# An antibody Fv against malyl-CoA thioesterase

A phenylalanine on one strand of the target, a malyl-CoA thioesterase protein from Alphaproteobacteria, offers its ring to both chains of the starting antibody.

Target sequence: MSDLVNLGAEAKVKYLDGDFIIEIPGTHVFCAVTGKPILMEMLRYWNVDLQEPYIDAAASLQAEQQRQLPDT

Starting design: VH: EVQLEESGGGLVTPGGSLRLSCAASGYTSDSYWMSWVRQTPEKRLEWVAFIHTDVSLTSYPDTVKGRFTISRDDAKNTLYLQMSSLQSEDTAMYYCTRYEGTNIKYWGRGTTLTVSS VL: QAVVTQESALTTSPGETVTLTCRSSTGAVTTGDKANWVQEKPDHLFTGLIGATSRRFAGVPVRFSGSLIGGKAALTITGAQTEDEAIYFCALRDSIQWVFGGGTKLTVL

All structures and binding effects here come from computer modelling, not from measurement. Numbering runs sequentially along each chain. Binder residues carry VH or VL, and unlabelled residues belong to the target.

That phenylalanine, Phe30, lies against VH Trp33, VH His52, VH Leu57 and VL Ile96. Elsewhere, VL forms salt bridges with Lys12, Glu52 and Asp71. Each mutant is made from and compared with the working design, the best so far.

## The VH loops around Phe30 and their VL neighbours

The VH glycine 101 to asparagine change hurts predicted binding. This CDR-H3 glycine only grazes Ala32 through Gly35, whereas asparagine presses on Val33 and hydrogen-bonds to its backbone. The pose shifts and VH His52 leaves Phe30, suggesting little room for a side chain.

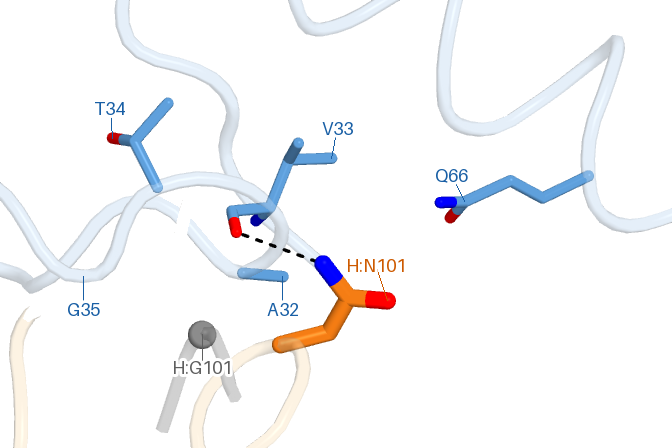
VH glycine 101 to asparagine beside Ala32 through Gly35, with the old residue gray, the new orange and the target's residues blue. Throughout, dashed lines are the polar contacts of just the one model drawn; the text counts only contacts that most of the models share.

Consider VH valine 55 to threonine with VL aspartate 94 to glutamate, a pair that worsens modelled binding. Threonine settles against Leu7 and Pro37, which valine only brushes, and glutamate keeps the salt bridge to Lys12. These contacts do not explain the loss.

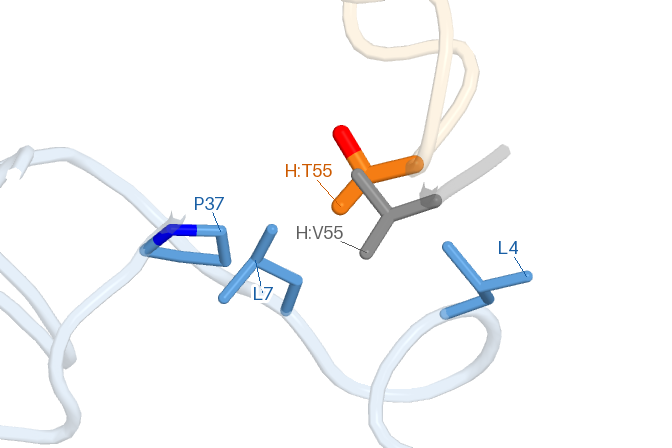
VH valine 55 to threonine, near Leu4, Leu7 and Pro37.

With VH valine 55 to isoleucine in place, predicted binding stays about level. The larger CDR-H2 side chain reaches Leu4 and Pro37, and VL Arg93 pairs with Glu10, but VH His52 loses Phe30. The gains and loss may cancel, and valine stays.

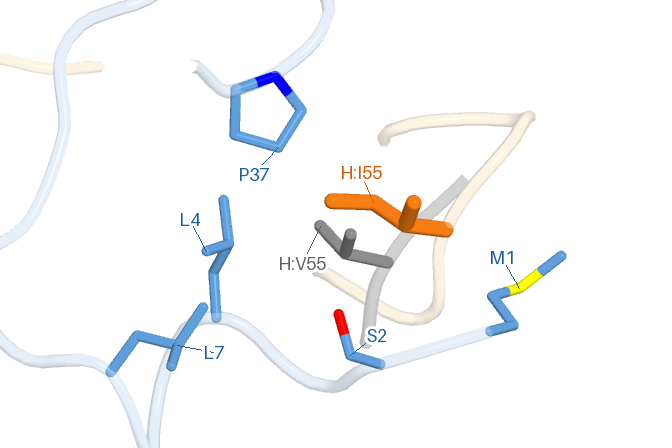
VH valine 55 to isoleucine, near Leu4, Leu7 and Pro37.

The VH leucine 57 to histidine change hurts computed binding. Leucine rests on Phe30, while the more polar histidine finds no lasting partner. The binder moves and VL Asp94 loses Lys12, so this hydrophobic contact may help hold the pose.

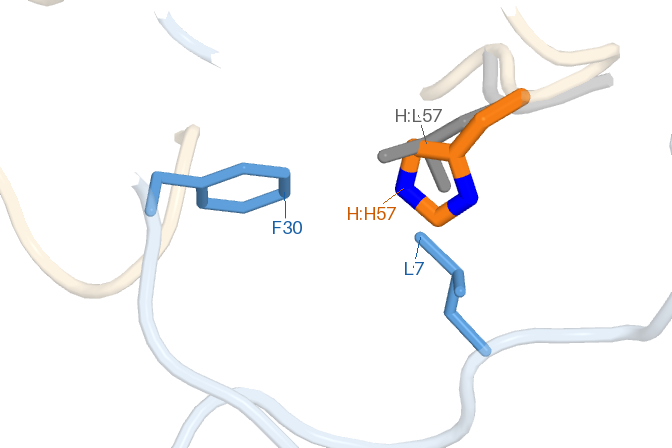
VH leucine 57 to histidine, with Leu7 and Phe30.

Consider VH glycine 101 to leucine with VL serine 95 to glycine, which greatly worsens predicted binding. The complex cannot be placed reliably. Leucine may crowd the Val33 loop, and glycine lacks the hydroxyl that serine offers Glu10, but the two effects cannot be separated.

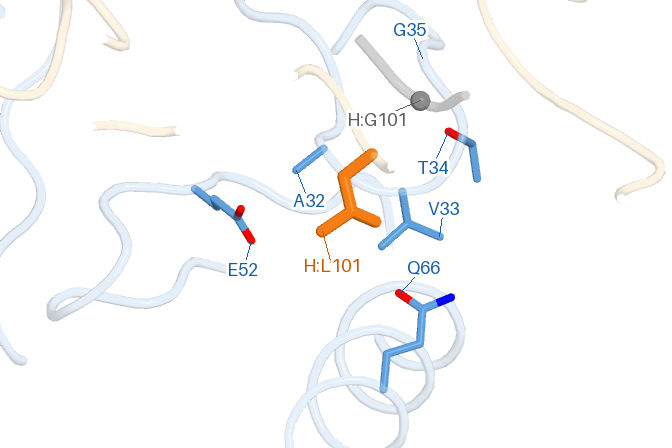
VH glycine 101 to leucine, beside Ala32 through Gly35.

With VH valine 55 to isoleucine and VL threonine 31 to aspartate in place, modelled binding stays roughly level. Light touches on Pro37 and Gln51, respectively, become firmer packing. Again VL Arg93 gains Glu10 while VH His52 loses Phe30, and neither substitution is kept.

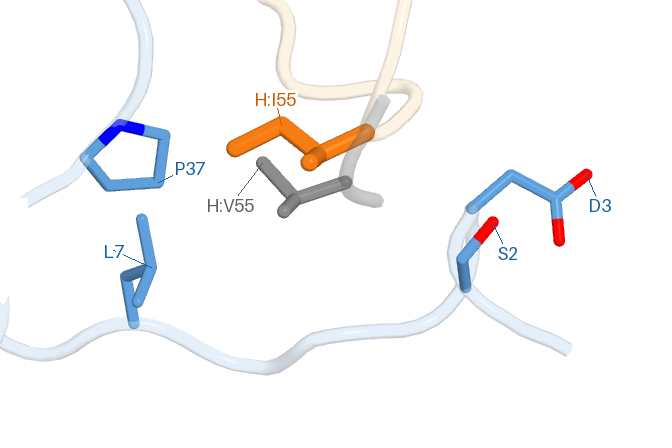
VH valine 55 to isoleucine, with Ser2, Asp3, Leu7 and Pro37.

The VH histidine 52 to arginine change badly hurts predicted binding. Histidine touches Phe30 and hydrogen-bonds to the Gly35 backbone, whereas arginine lies on Lys36 and Pro37 in a shifted pose. Polar contacts across VL rearrange, suggesting that a long, charged side chain fits poorly here.

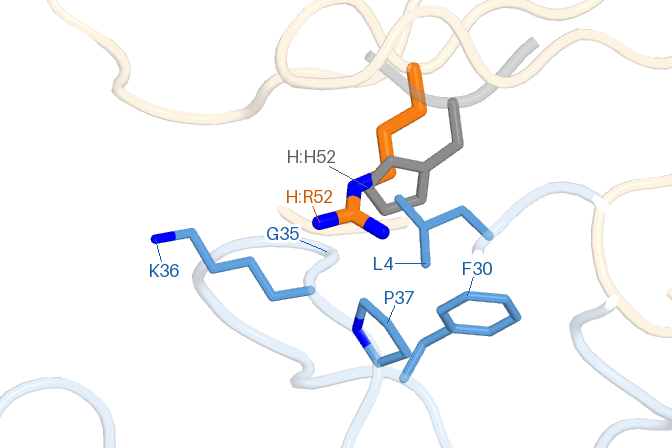
VH histidine 52 to arginine, among Phe30, Gly35, Lys36 and Pro37.

Consider VL isoleucine 96 to lysine, which is expected to worsen binding. This CDR-L3 position still meets Phe30, but the pose moves, separating VH His52 from Phe30 and VL Asp94 from Lys12. Although other salt bridges form, the ring probably prefers an uncharged neighbour.

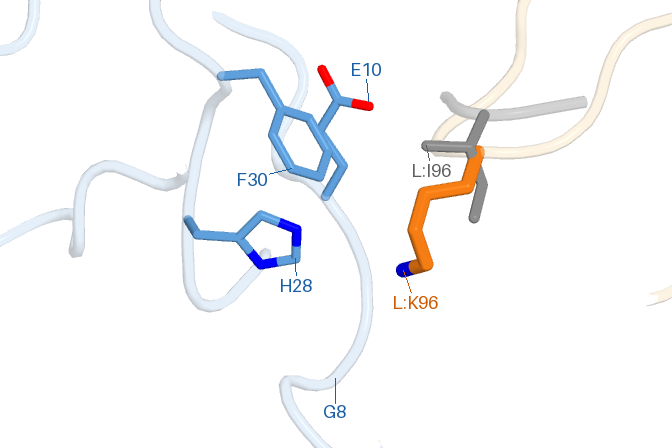
VL isoleucine 96 to lysine, near Glu10, His28 and Phe30.

## CDR-L2 at Glu52 and CDR-H1 at Gly35

With VL arginine 55 to leucine in place, predicted binding rises, and this mutant becomes the working design. Arginine makes a salt bridge with Glu52 and a hydrogen bond to Gln66, while leucine merely skims Gln66. The contacts do not explain the gain, though charged pairs do not always repay the cost of shedding water.

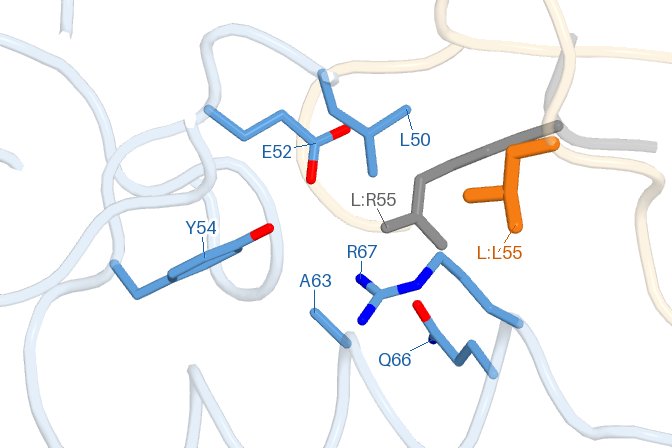
VL arginine 55 to leucine, near Glu52 and Gln66.

The VH tryptophan 33 to serine change severely hurts modelled binding. Tryptophan covers Phe30 and Gly35 and hydrogen-bonds to the Gly35 backbone. With serine, no dependable pose emerges, presumably because so small a residue cannot replace the ring's surface or reach.

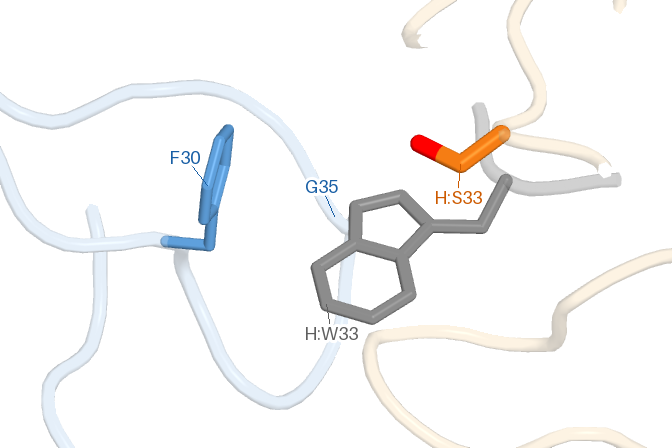
VH tryptophan 33 to serine, with Phe30 and Gly35.

## CDR-L1 and CDR-L3

Consider VL lysine 34 to leucine with VL serine 95 to threonine, which sharply worsens predicted binding. Leucine gives up lysine's hydrogen bond to the Gln51 backbone, and threonine touches Glu10 without serine's hydrogen bond. Either loss could matter, and this mutant isolates neither.

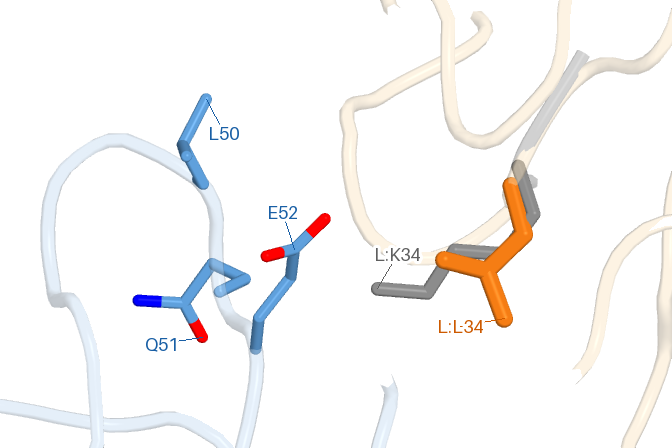
VL lysine 34 to leucine, near Leu50, Gln51 and Glu52.

With VL aspartate 94 to leucine in place, computed binding falls. Aspartate only brushes Lys12 in the current working design, and leucine holds no contact. Across the interface, CDR-H2 loses Val5 and Leu7, although other contacts form. Even a loose acid may help by complementing the lysine's charge.

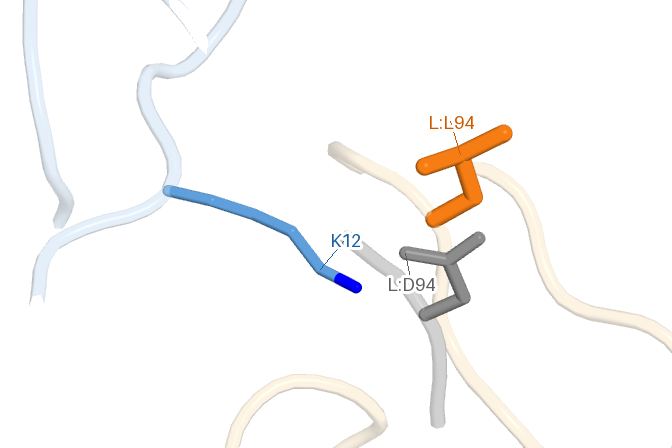
VL aspartate 94 to leucine, with Lys12.

The VL isoleucine 96 to proline change hurts predicted binding. The contact with Phe30 disappears, and CDR-H2 again lets go of Val5. Together with the lysine result, this suggests that the position needs a hydrophobic side chain able to reach the ring.

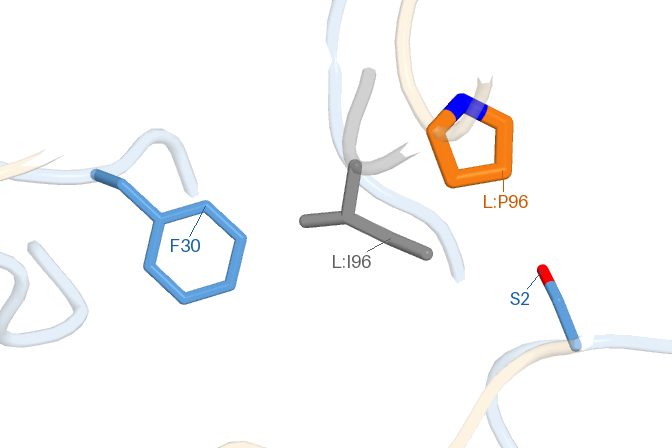
VL isoleucine 96 to proline, with Ser2 and Phe30.

Consider VL glycine 32 to tyrosine, which improves modelled binding and joins the working design. Glycine has no stable partner, but tyrosine lies against Lys12, Val13 and Glu23, hydrogen-bonding to Glu23 and the Val13 backbone. A ring tipped with a hydroxyl seems well suited to these strands, apparently outweighing the CDR-H2 packing lost as the pose shifts.

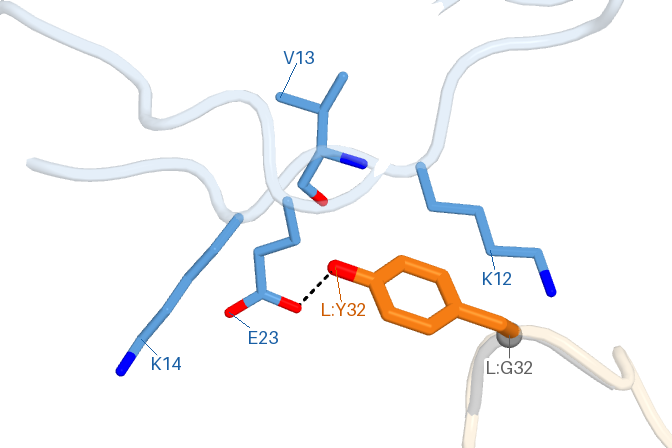
VL glycine 32 to tyrosine near Lys12, Val13 and Glu23, with the old binder laid onto the new pose.

## The two ends of the target chain

With VH phenylalanine 50 to tryptophan and VH serine 56 to aspartate in place, predicted binding rises, and both are carried forward. Neither old residue holds the target steadily. Tryptophan now meets Leu4, while aspartate rests on Met1, hydrogen-bonds to its backbone and pairs backbone to backbone with Ser2. VH Ile51 also reaches Met1. Securing the target's N-terminus plausibly explains the gain, but neither substitution can be credited alone.

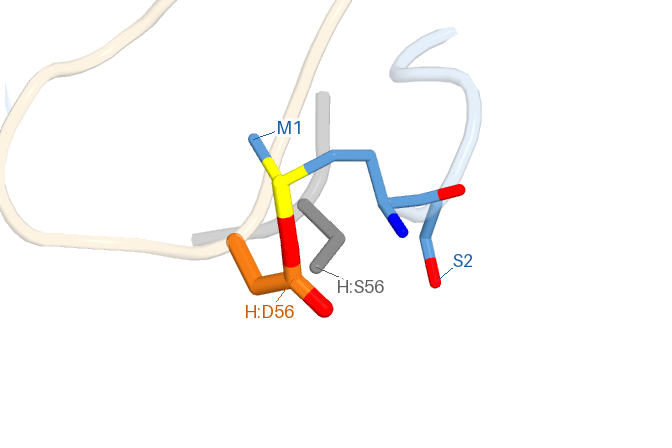
VH serine 56 to aspartate, with Met1 and Ser2.

The VL arginine 56 to tyrosine change greatly hurts computed binding. A CDR-L2 salt bridge with Asp71 gives way to a glancing touch on Gln66. The pose shifts, taking VH Trp50 from Leu4 to Phe30 and VH Ser31 off Thr34, so the bulky ring may be hard to accommodate.

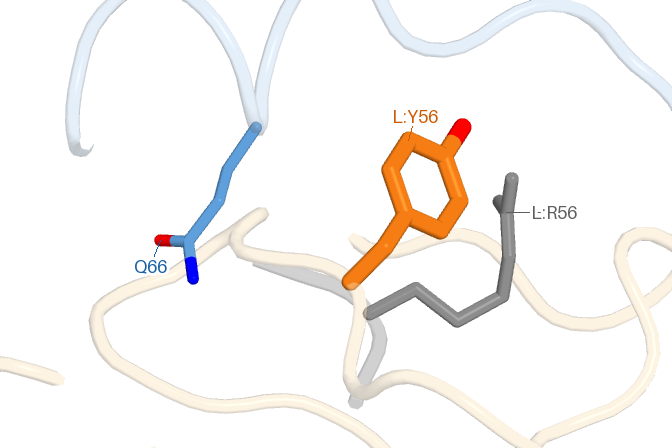
VL arginine 56 to tyrosine near Gln66, with the old binder laid onto the new pose.

Consider VL arginine 56 to threonine, which leaves predicted binding about the same and is not kept. Threonine also loses Asp71 and makes no steady contact in its place. That bridge therefore looks dispensable, and tyrosine's penalty more likely reflects its ring and the altered pose.

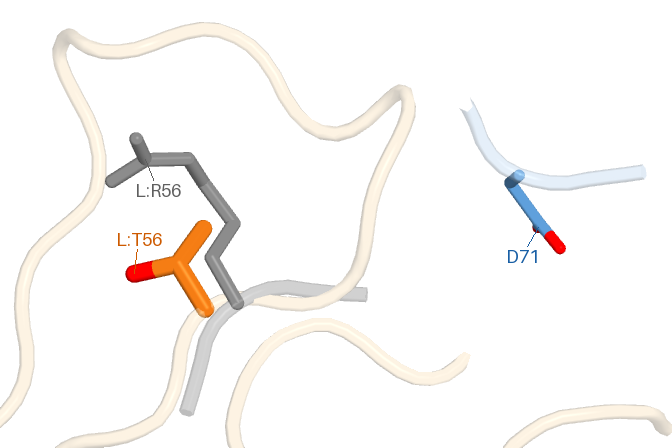
VL arginine 56 to threonine, with Asp71.

## The whole interface

The best design combines VL arginine 55 to leucine, VL glycine 32 to tyrosine, VH phenylalanine 50 to tryptophan and VH serine 56 to aspartate. It is predicted to bind far better than the start, with a confidently modelled interface.

Final design: VH: EVQLEESGGGLVTPGGSLRLSCAASGYTSDSYWMSWVRQTPEKRLEWVAWIHTDVDLTSYPDTVKGRFTISRDDAKNTLYLQMSSLQSEDTAMYYCTRYEGTNIKYWGRGTTLTVSS VL: QAVVTQESALTTSPGETVTLTCRSSTGAVTTYDKANWVQEKPDHLFTGLIGATSLRFAGVPVRFSGSLIGGKAALTITGAQTEDEAIYFCALRDSIQWVFGGGTKLTVL

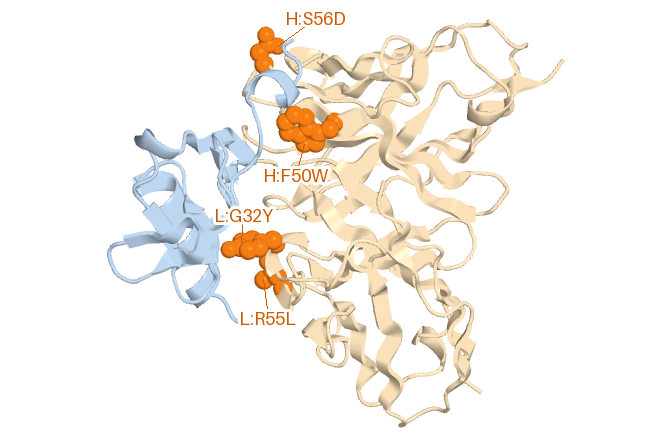
The final complex, with the target pale blue, the binder pale orange and the side chains that differ from the start as orange spheres.

The predictions favor a largely hydrophobic core around Phe30, Leu4 and Pro37, supplied by VH Trp33, VH Leu57 and VL Ile96. Beside it they favor compact VH His52, which ends up hydrogen-bonded to the Thr34 and Lys36 backbones, and VH Gly101 next to the Val33 loop.

Around this core, they favor VL Tyr32 against Lys12, Val13 and Glu23, and the pair VH Trp50 and VH Asp56 at the target's N-terminus. Leucine is preferred to arginine at VL position 55, while VL position 56 accepts arginine or threonine. VL Asp94 is worth keeping, as are VL Lys34 and VL Ser95, though those two are tested only in double mutants.

The predictions argue against shrinking VH Trp33, putting positive charge at VH position 52 or VL position 96, enlarging VH Gly101 or placing tyrosine at VL position 56. They also caution against judging a substitution by one contact, since a new hydrogen bond can accompany a modelled loss and a broken salt bridge a modelled gain.